Interviewer: What is the target, and where does the binder sit?

Designer: It is a rhodanese-like domain-containing protein from Sphingomonadales. The binder, a nanobody, sits across a patch of helices, strands and loops. All structures and outcomes here are computed predictions, not measurements.

Interviewer: The target sequence is: MPRLLSLTLALALATLAAAQTAAAQPANPQIDYGAFVKLAQQLEPVRAAHRLPWVEFARRARADGALLLDARSERAFNLGHIRGAVNLPFSDFTEAALRDAIGADRGRPIYIYCNNNFTDNRAPVVTKRIDMALNIPTFVNLHGYGYANVWELADLVSTAQLGPDWVANAG

The starting nanobody is: QVQLVESGGGLVQVGGSLRLSCVVSGSISSRATFGWYRQAPGKRREMVADIYSGGSTDYAGSVKGRFTISRDNAKKTSYLQMNNVKPEDTGVYYCRLNSSRSYWGQGTQVTVSS

Backbone model:
Amino acid sequence: MPRLLSLTLALALATLAAAQTAAAQPANPQIDYGAFVKLAQQLEPVRAAHRLPWVEFARRARADGALLLDARSERAFNLGHIRGAVNLPFSDFTEAALRDAIGADRGRPIYIYCNNNFTDNRAPVVTKRIDMALNIPTFVNLHGYGYANVWELADLVSTAQLGPDWVANAG
Amino acid sequence: QVQLVESGGGLVQVGGSLRLSCVVSGSISSRATFGWYRQAPGKRREMVADIYSGGSTDYAGSVKGRFTISRDNAKKTSYLQMNNVKPEDTGVYYCRLNSSRSYWGQGTQVTVSS
């Protein structure tokens, strides 16, 4: 009996030691990488159903109560943006900032676009890597904060094609 | 509760200038857009100018180069400077605040006379 007890105790100490070496850096309880991955995977088919061609996108975005959200930098927005857009840079997303920009109605229709909706590929709409297009994290983040009525511009257009719907400033 | 009050309307001669003000009371989004709209008798309300939270501006083609929209965020106020006014600028001018919803003022009359 003492050898079986010693083996079971030695195994328990070995597993505890292995657990301590595996956790060399403490977990940050304010970051959940796995939850983000799950959410993005779950949202892929939702996003596919929430894409709009330009004409319908623009029509809905102009309706009273809608929000046309531009999550690009303030500098890019000030140089050019879709008419009627509200700028909240993606890096500024917090519960409070989103509530300030969107309001209390979690069902408010939100319309998003980014640089990769434009063929221009110059300031203020320089093309990003296709797997890094800003609409991707914006869509996921809005859902994560509880804003699910989100619609993405589907089309690839030029600022010239938008014509009067594109607000251009010299900067 | 959010309320918008326009002021500065009145009679102005062709080629003259006028400055409209819109003061907002209540809590508003820091990302809100101020706009000025106008309506002539028998016409639809039309956009005149918008100013976005970062200072970007947008003008109707009929007023571009003659009107200037500005905002003072500390005073929660928007201004519309109307220069070189024309008879077709006559109408009721409404302040709009696009925030969690659209808010409208009661309007101020502008009359351009020769």
């Amino acid at each position: 009996m003492p050898r079986l007890l010693s083996l079971t105790l030695a195994l328990a100490l070995a597993t505890l030691a292995a657990a301590q070496t595996a956790a060399a850096q403490p977990a940050n309880p304010q970051i959940d990488y796995g939850a983000f991955v799950k959410l993005a995977q779950q949202l892929e088919p939702v996003r596919a159903a929430h894409r709009l061609p330009w004409v319908e996108f623009a029509r809905r975005a102009r309706a009273d109560g809608a929000l046309l959200l531009d999550a690009r930098s303030e500098r890019a927005f000030n140089l050019g943006h879709i008419r009627g857009a509200v700028n909240l840079p993606f890096s500024d997303f917090t519960e409070a900032a989103l509530r300030d920009a969107i309001g209390a109605d979690r069902g408010r229709p939100i319309y998003i676009y980014c640089n990769n909706n434009f063929t221009d590929n110059r300031a203020p709409v320089v093309t990003k890597r296709i797997d890094m297009a800003l609409n991707i994290p914006t869509f996921v983040n809005l859902h994560g904060y509880g804003y699910a009525n989100v619609w993405e511009l589907a089309d690839l257009v030029s600022t010239a094609q938008l014509g009067p719907d594109w607000v251009a400033n010299a900067g | 509760q959010v309320q918008l009050v326009e002021s500065g309307g009145g009679l102005v001669q062709v080629g003259g200038s006028l400055r409209l003000s819109c003061v907002v009371s209540g809590s508003i989004s820091s990302r809100a857009t101020f706009g000025w709209y106008r309506q002539a008798p028998g016409k639809r309300r039309e956009m005149v100018a918008d100013i976005y939270s970062g200072g970007s501006t947008d003008y109707a083609g009929s007023v571009k180069g003659r009107f200037t929209i500005s905002r003072d965020n500390a005073k929660k106020t928007s201004y519309l400077q109307m220069n070189n006014v024309k008879p077709e600028d006559t109408g009721v001018y409404y302040c709009r605040l696009n925030s969690s919803r659209s808010y409208w003022g009661q309007g101020t009359q502008v009359t351009v006379s020769s």

Numbering each chain sequentially, what touches what?

Designer: In the binder's CDR1 loop, Ser29 and Ser30 hydrogen-bond to target Asp100, while Arg31 reaches target Asn87 and Asp92. In CDR2, Tyr52 lies against target Phe77, His81, Gly84 and Ala85, and Asp58 pairs with target Arg83. CDR3 meets target Asp64 and Arg108. Each trial modifies the best design so far, the parent sequence.

Interviewer: What would you expect Asn98 to His with Ser100 to Ala to do to binding?

Designer: Probably strengthen it, so both replacements enter the parent sequence. Binder position 98 has no steady contact either way. Ser100 only grazes the target, whereas Ala100 packs against target Leu67 and Arg108 and makes a backbone hydrogen bond with target Gly65. That snugger fit may outweigh the hydrogen bonds lost by binder Ser99 and Ser102, though neither replacement is tested alone.

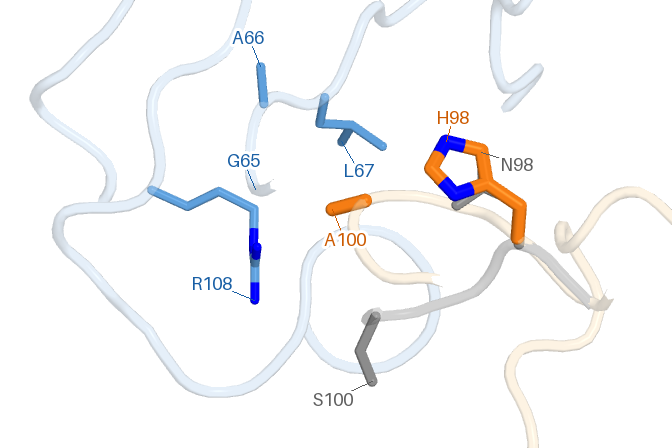
Ser100 to Ala and Asn98 to His near target Gly65, Leu67 and Arg108, with the old binder overlaid on the new pose, old side chains gray, new ones orange and target residues blue. Each close-up shows one of several predicted models, with close polar atoms joined by dashes; some don't hold up in repeat predictions, and the text doesn't count them.

Interviewer: Evaluate the effect of Gly55 to Arg and Ser99 to Asp on affinity.

Designer: No discernible effect is predicted, so the parent sequence stays. Binder Arg55 hydrogen-bonds to target Asn78 through its backbone, which needs no arginine side chain. Asp99, like the serine, merely brushes target Leu67 and Val86. Binder Arg101 also comes near target Arg108, where like charges may offset any gain.

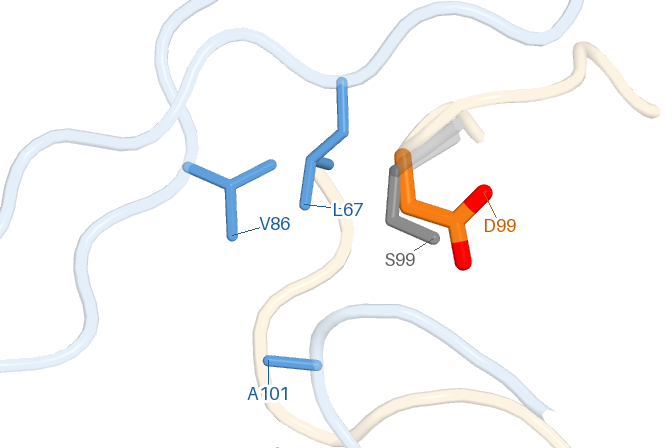
Ser99 to Asp beside target Leu67, Val86 and Ala101.

Interviewer: How do you rate Gly54 to Asp with Thr57 to Ser?

Designer: Very harmful to predicted binding, and no reliable pose emerges. In the parent sequence, the Gly54 backbone hydrogen-bonds to target Asn78, and Thr57 skims target Val167 and Asn169. Glycine permits tight turns that aspartate might strain, but either replacement could be responsible.

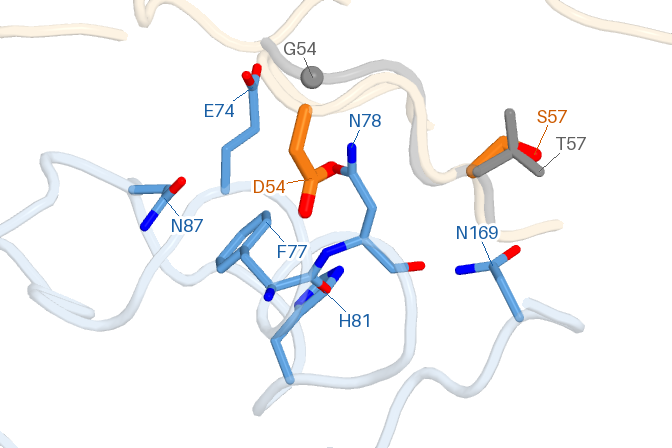
Gly54 to Asp and Thr57 to Ser, overlaid on the earlier pose near target Glu74, Asn78 and Asn169.

Interviewer: Claim: a variant with Arg31 to Asn and Ser99 to Gly binds about as well as the parent sequence. True or false?

Designer: True, as predicted, and neither is carried forward. Binder Asn31 keeps arginine's hydrogen bond to the target Asn87 backbone, and the Gly99 backbone gains one to target Arg108. However, binder Ser30 loses its bonds to target Asp100, so gains and losses may cancel.

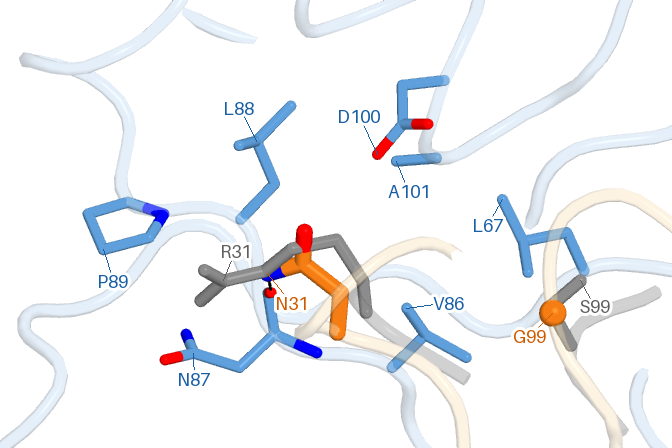
Arg31 to Asn and Ser99 to Gly near target Leu67, Asn87 and Asp100.

Interviewer: What should Thr57 to Ile and Ser99 to Lys do to binding strength?

Designer: Probably weaken it greatly; the variant has no dependable pose. Both original residues touch the target only lightly, so their contacts don't explain it. Lysine might be repelled by target Arg108, or the binder's CDR2 might need Thr57 for its shape.

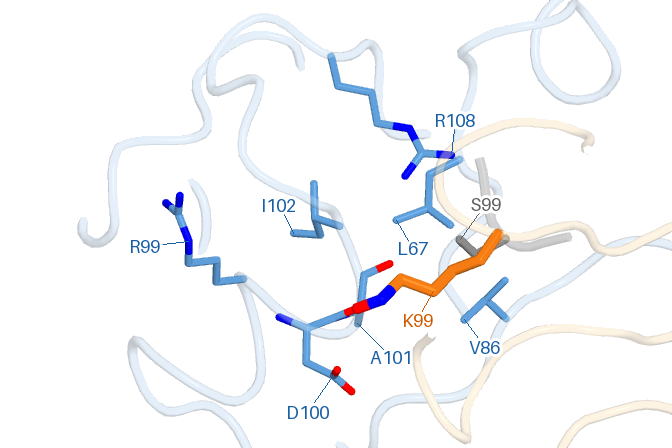
Ser99 to Lys near target Leu67, Val86 and Arg108.

Interviewer: Assess Tyr52 to Glu together with Ala100 to Thr.

Designer: Predicted affinity falls sharply, with no convincing placement. Binder Tyr52 rests against target Phe77, His81 and Gly84 and hydrogen-bonds to the Gly84 backbone. A charged glutamate seems a poor substitute for that broad ring. Threonine could also crowd the spot where binder Ala100 meets target Leu67.

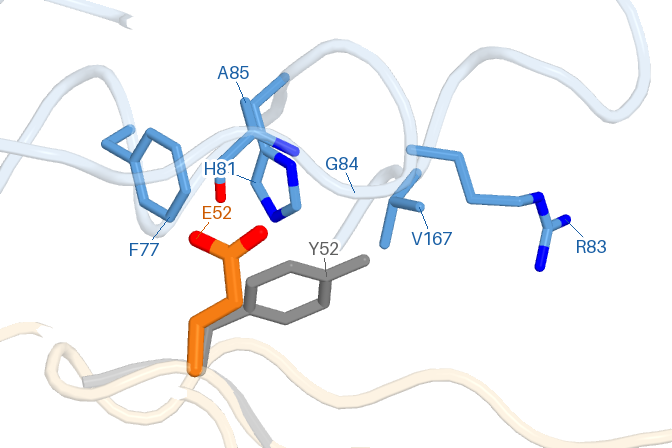
Tyr52 to Glu, overlaid on the earlier pose beside target Phe77, His81 and Gly84.

Interviewer: Rate Ser53 to Thr with Asp58 to Asn.

Designer: Most likely very harmful, and the pose becomes uncertain. Binder Asp58 forms a salt bridge with target Arg83 and packs against target Val167. Asparagine has a similar shape but lacks the charge. Binder Ser53 hardly reaches target Asn87, yet its replacement may matter too.

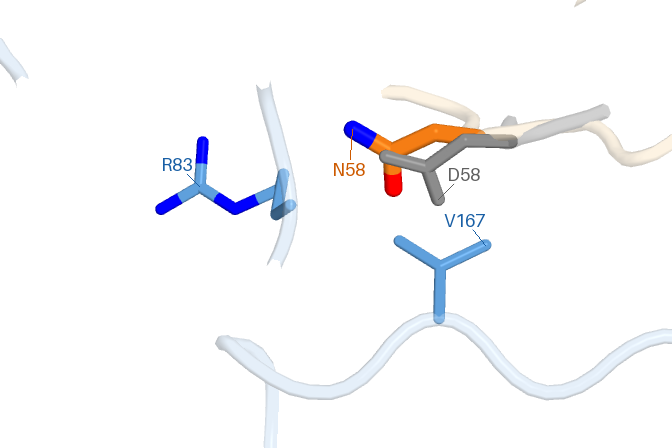
Asp58 to Asn beside target Arg83 and Val167.

Interviewer: True or false: Arg31 to His with Asp58 to Ile leaves binding about equal?

Designer: False; the variant is predicted to bind far worse and has no trustworthy pose. Isoleucine cannot form the salt bridge to target Arg83, and histidine may miss Arg31's bond to the target Asn87 backbone. Since binder position 31 tolerates asparagine, I suspect position 58 more.

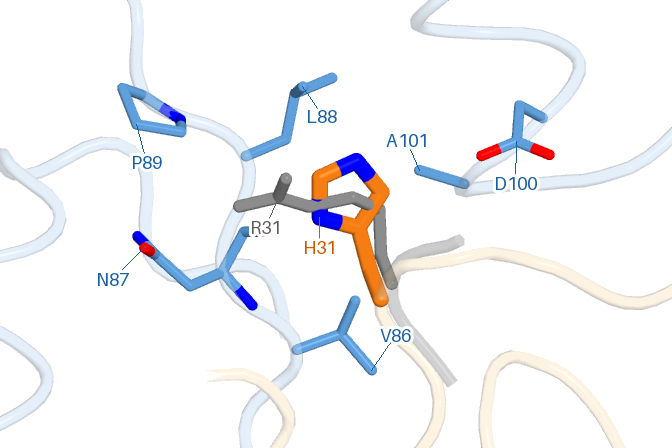
Arg31 to His near target Val86, Asn87 and Asp100.

Interviewer: What do you expect from Ile28 to Tyr and Arg31 to Val?

Designer: Probably no change in binding, so the parent sequence stands. Binder position 28 only skims target Asp100 with either side chain. Val31 gives up the bond to target Asn87 but packs against target Val86 and Ala101, apparently an even trade of polar for nonpolar contact.

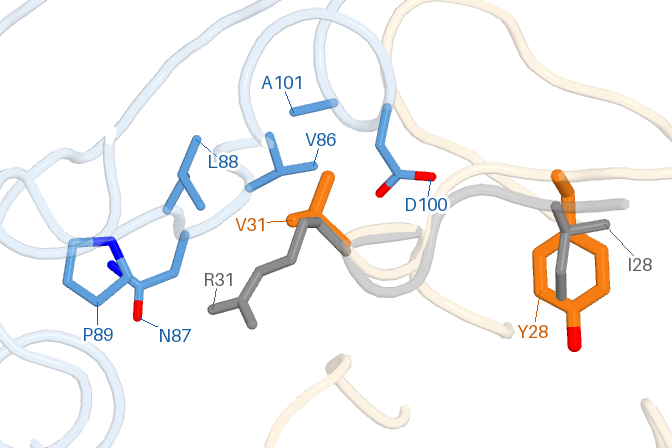
Arg31 to Val and Ile28 to Tyr near target Val86, Asp100 and Ala101.

Interviewer: Evaluate Ser53 to Thr paired with Ser56 to Val.

Designer: Modelled affinity decreases greatly. Binder Thr53 makes no lasting contact, and Val56 exchanges serine's hydrogen bond to target His81 for packing against target Asn78. Binder Tyr52 gains a bond to His81 but loses its hold on target Gly84. Threonine's extra methyl may shift the loop, though this pair alone can't establish that.

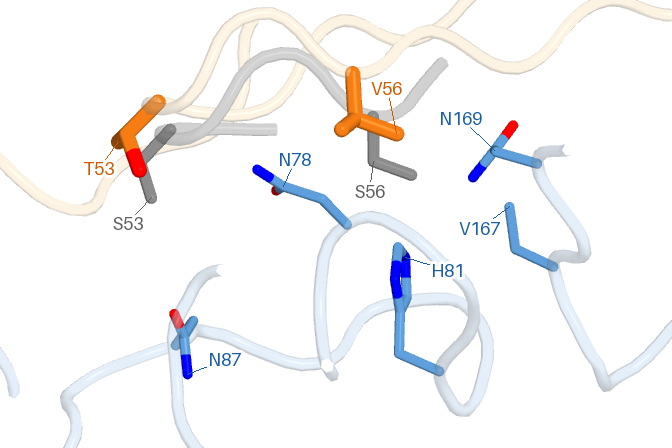
Ser56 to Val and Ser53 to Thr near target Asn78, His81 and Asn87.

Interviewer: How would you rate Ser53 to Asn with Asp58 to Asn?

Designer: Very harmful, most likely, with no settled pose. The binder again loses the charge facing target Arg83, while a larger side chain replaces Ser53 near target Asn87. Both positions are suspect, and this trial cannot separate them.

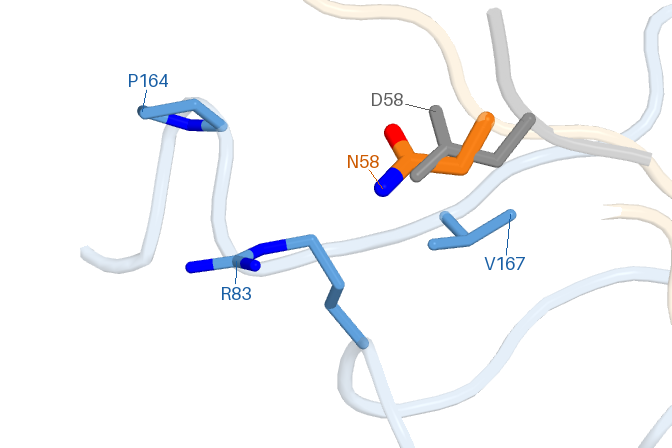
Asp58 to Asn near target Arg83, Pro164 and Val167.

Interviewer: Claim: Ser56 to Val with Ser99 to Gly binds about as well as the parent sequence.

Designer: False; it is predicted to bind better and becomes the parent sequence. Binder Val56 swaps its bond to target His81 for packing against target Asn78, and Tyr52 bonds to His81 while keeping target Gly84. The Gly99 backbone bonds to target Arg108, and binder Arg96 pairs with target Asp64. Binder Ala100 loses its packing but gains a backbone bond with target Ala101. Valine is evidently acceptable, which points to Thr53 as the problem in its earlier pairing.

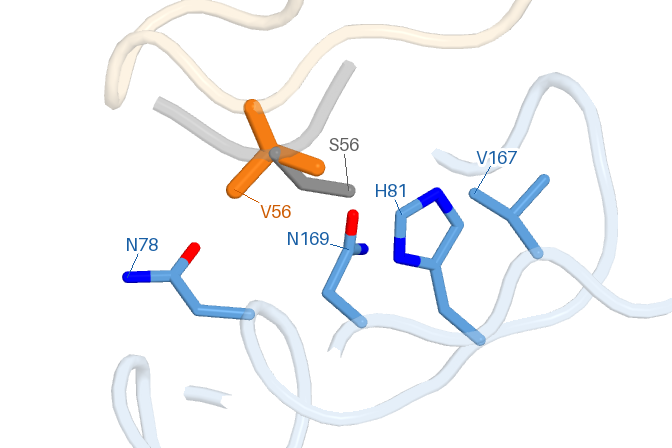
Ser56 to Val beside target Asn78, His81 and Val167.

Interviewer: What might Arg31 to Met and Gly54 to Ser do to binding?

Designer: Probably weaken it severely; no credible pose remains. In this parent sequence, Arg31 bonds to the target Asn87 backbone and forms a salt bridge with target Asp92, which methionine's side chain cannot do. Still, position 31 has accepted uncharged residues, whereas both variants replacing binder Gly54, now close to target Glu74, fare badly. The loop may need glycine there.

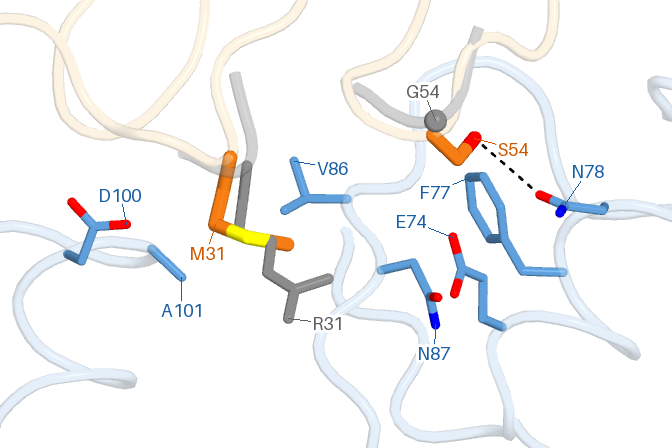
Arg31 to Met and Gly54 to Ser near target Glu74, Asn78 and Asn87.

Interviewer: Evaluate the effect of Thr33 to Ile and Ser102 to Asp.

Designer: Predicted affinity increases, and both join the parent sequence. Binder Thr33 just grazes target Ala85, whereas the larger, nonpolar Ile33 packs against target Gly84 and Val86. Asp102 loses serine's contact with target Asp64, plausibly through charge repulsion, and binder Arg96 and Trp104 let go of it too. The new packing is the likelier source of the gain, though it isn't isolated.

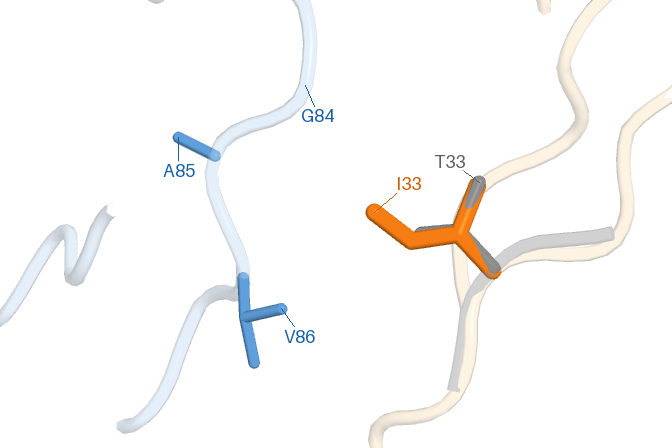
Thr33 to Ile beside target Gly84, Ala85 and Val86.

Interviewer: Rate Ser29 to Thr with Tyr52 to Arg.

Designer: Strongly harmful, most likely. Binder Thr29 loses serine's hydrogen bonds to target Asp100. Arg52 still touches target Phe77 and bonds to the target Ala85 backbone, but abandons His81 and Gly84. Binder Ile33 also slips off Gly84, so both CDR1 and CDR2 seem to loosen.

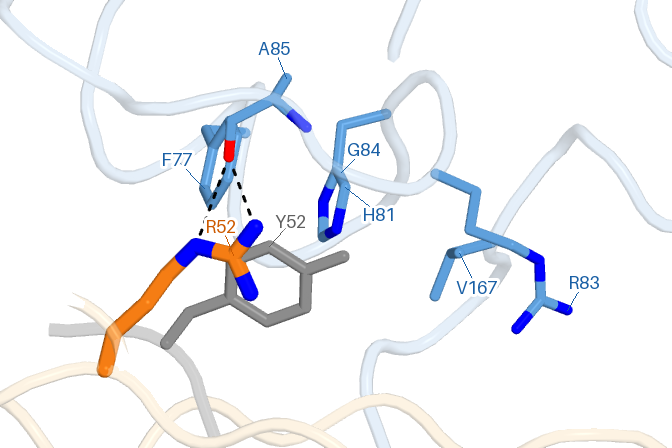
Tyr52 to Arg near target Phe77, His81 and Ala85.

Interviewer: True or false: Ser30 to Arg with Asp58 to Leu matches the parent sequence in binding?

Designer: False; it is predicted to bind worse. Binder Leu58 packs against target Arg83 and Val167 but cannot form the salt bridge. Arg30 loses serine's bonds to target Asp100, and binder Ser29 loses part of its grip there. A new salt bridge from binder Arg31 to Asp100 apparently fails to compensate.

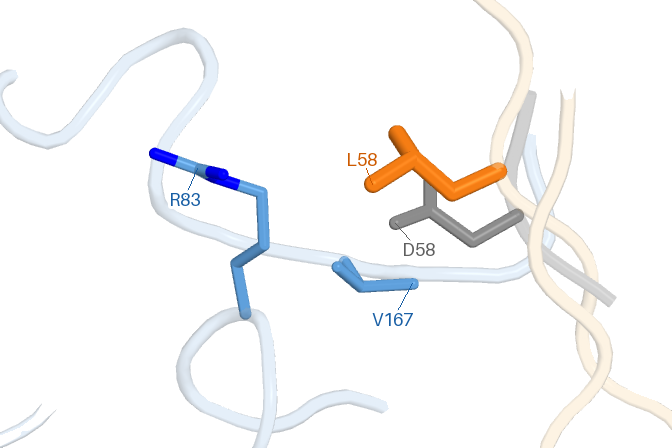
Asp58 to Leu beside target Arg83 and Val167.

Interviewer: What would you expect of Tyr52 to Trp with Ala100 to Pro?

Designer: Probably much weaker binding. Binder Trp52 retains the packing against target Phe77, His81 and Gly84, but tyrosine's hydrogen bonds give way to one with the target Ala85 backbone, and binder Ile33 leaves Gly84. Pro100 touches target Asp100 and keeps the bond to target Arg108, but loses the backbone bond with target Ala101, perhaps because proline has no amide hydrogen.

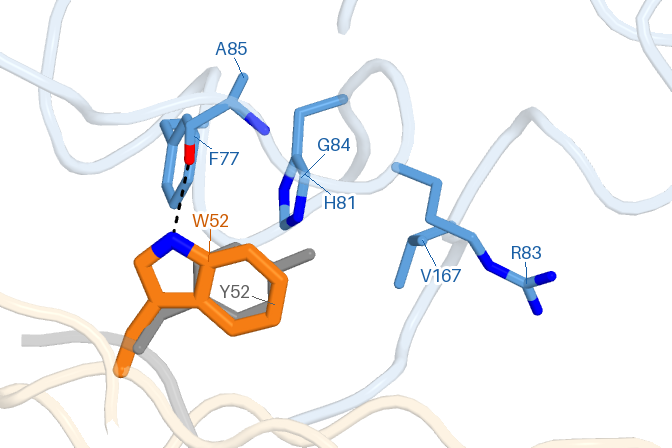
Tyr52 to Trp beside target Phe77, His81 and Gly84.

Interviewer: Assess Ile33 to Pro together with Tyr52 to Arg.

Designer: Computed affinity drops steeply, and the binder cannot be placed reliably. Both original residues pack against target Gly84, with Ile33 also covering target Val86 and Tyr52 covering target Phe77 and His81. Replacing them probably dismantles that shared patch, and proline may distort the binder's backbone.

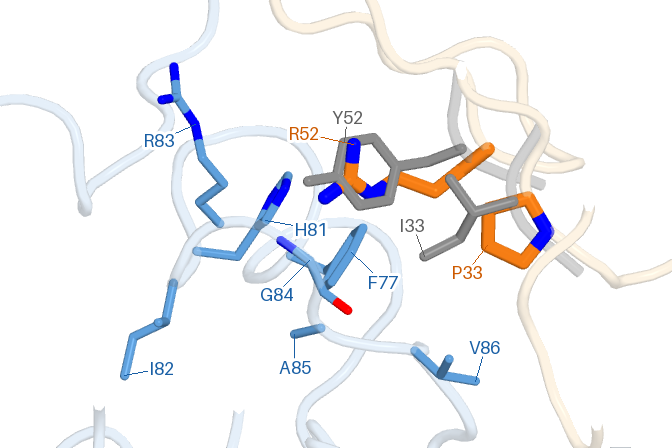
Tyr52 to Arg and Ile33 to Pro, overlaid on the earlier pose near target Phe77, Gly84 and Val86.

Interviewer: Which design is best overall?

Designer: The one carrying Thr33 to Ile, Ser56 to Val, Asn98 to His, Ser99 to Gly, Ser100 to Ala and Ser102 to Asp. It is predicted to bind far better than the start, with a confidently modelled interface.

Its sequence is: QVQLVESGGGLVQVGGSLRLSCVVSGSISSRAIFGWYRQAPGKRREMVADIYSGGVTDYAGSVKGRFTISRDNAKKTSYLQMNNVKPEDTGVYYCRLHGARDYWGQGTQVTVSS

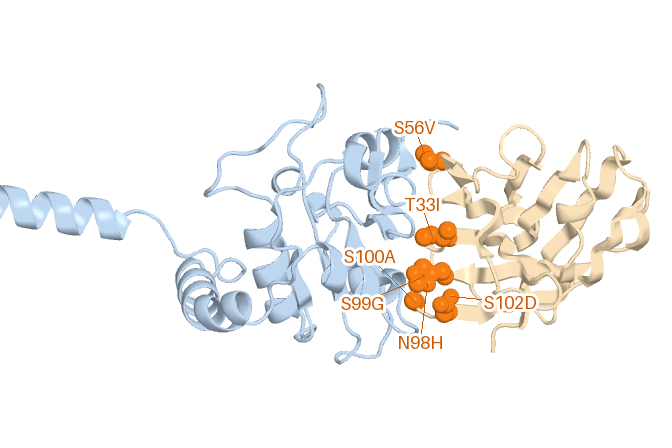
The whole final complex, with the target pale blue, the binder pale orange and side chains that differ from the start as orange spheres.

Interviewer: So what does this target want from a binder?

Designer: The predictions favor tyrosine at binder position 52, offering both a ring and hydrogen bonding to the target's Phe77, His81 and Gly84 patch. Around it they favor nonpolar packing, with Ile33 on target Gly84 and Val86, and Val56 on target Asn78. Target Arg83 appears to want the negative charge of binder Asp58, with framework Met47 alongside. Target Asp100 suits the small hydroxyl side chains of binder Ser29 and Ser30. In CDR3, small Gly99 and Ala100 bring the binder's backbone to target Arg108 and Ala101. Binder Arg31 reaches target Asn87 and Asp92, though asparagine and valine appear tolerable in an earlier parent sequence.

The predictions argue against removing the charge at binder position 58, replacing Tyr52 even with tryptophan, or putting proline at 33 or 100. They also favor leaving binder Ser53, Gly54 and Thr57 alone, since light contact doesn't make a residue safe to replace. Because every trial pairs its replacements, these preferences remain inferences.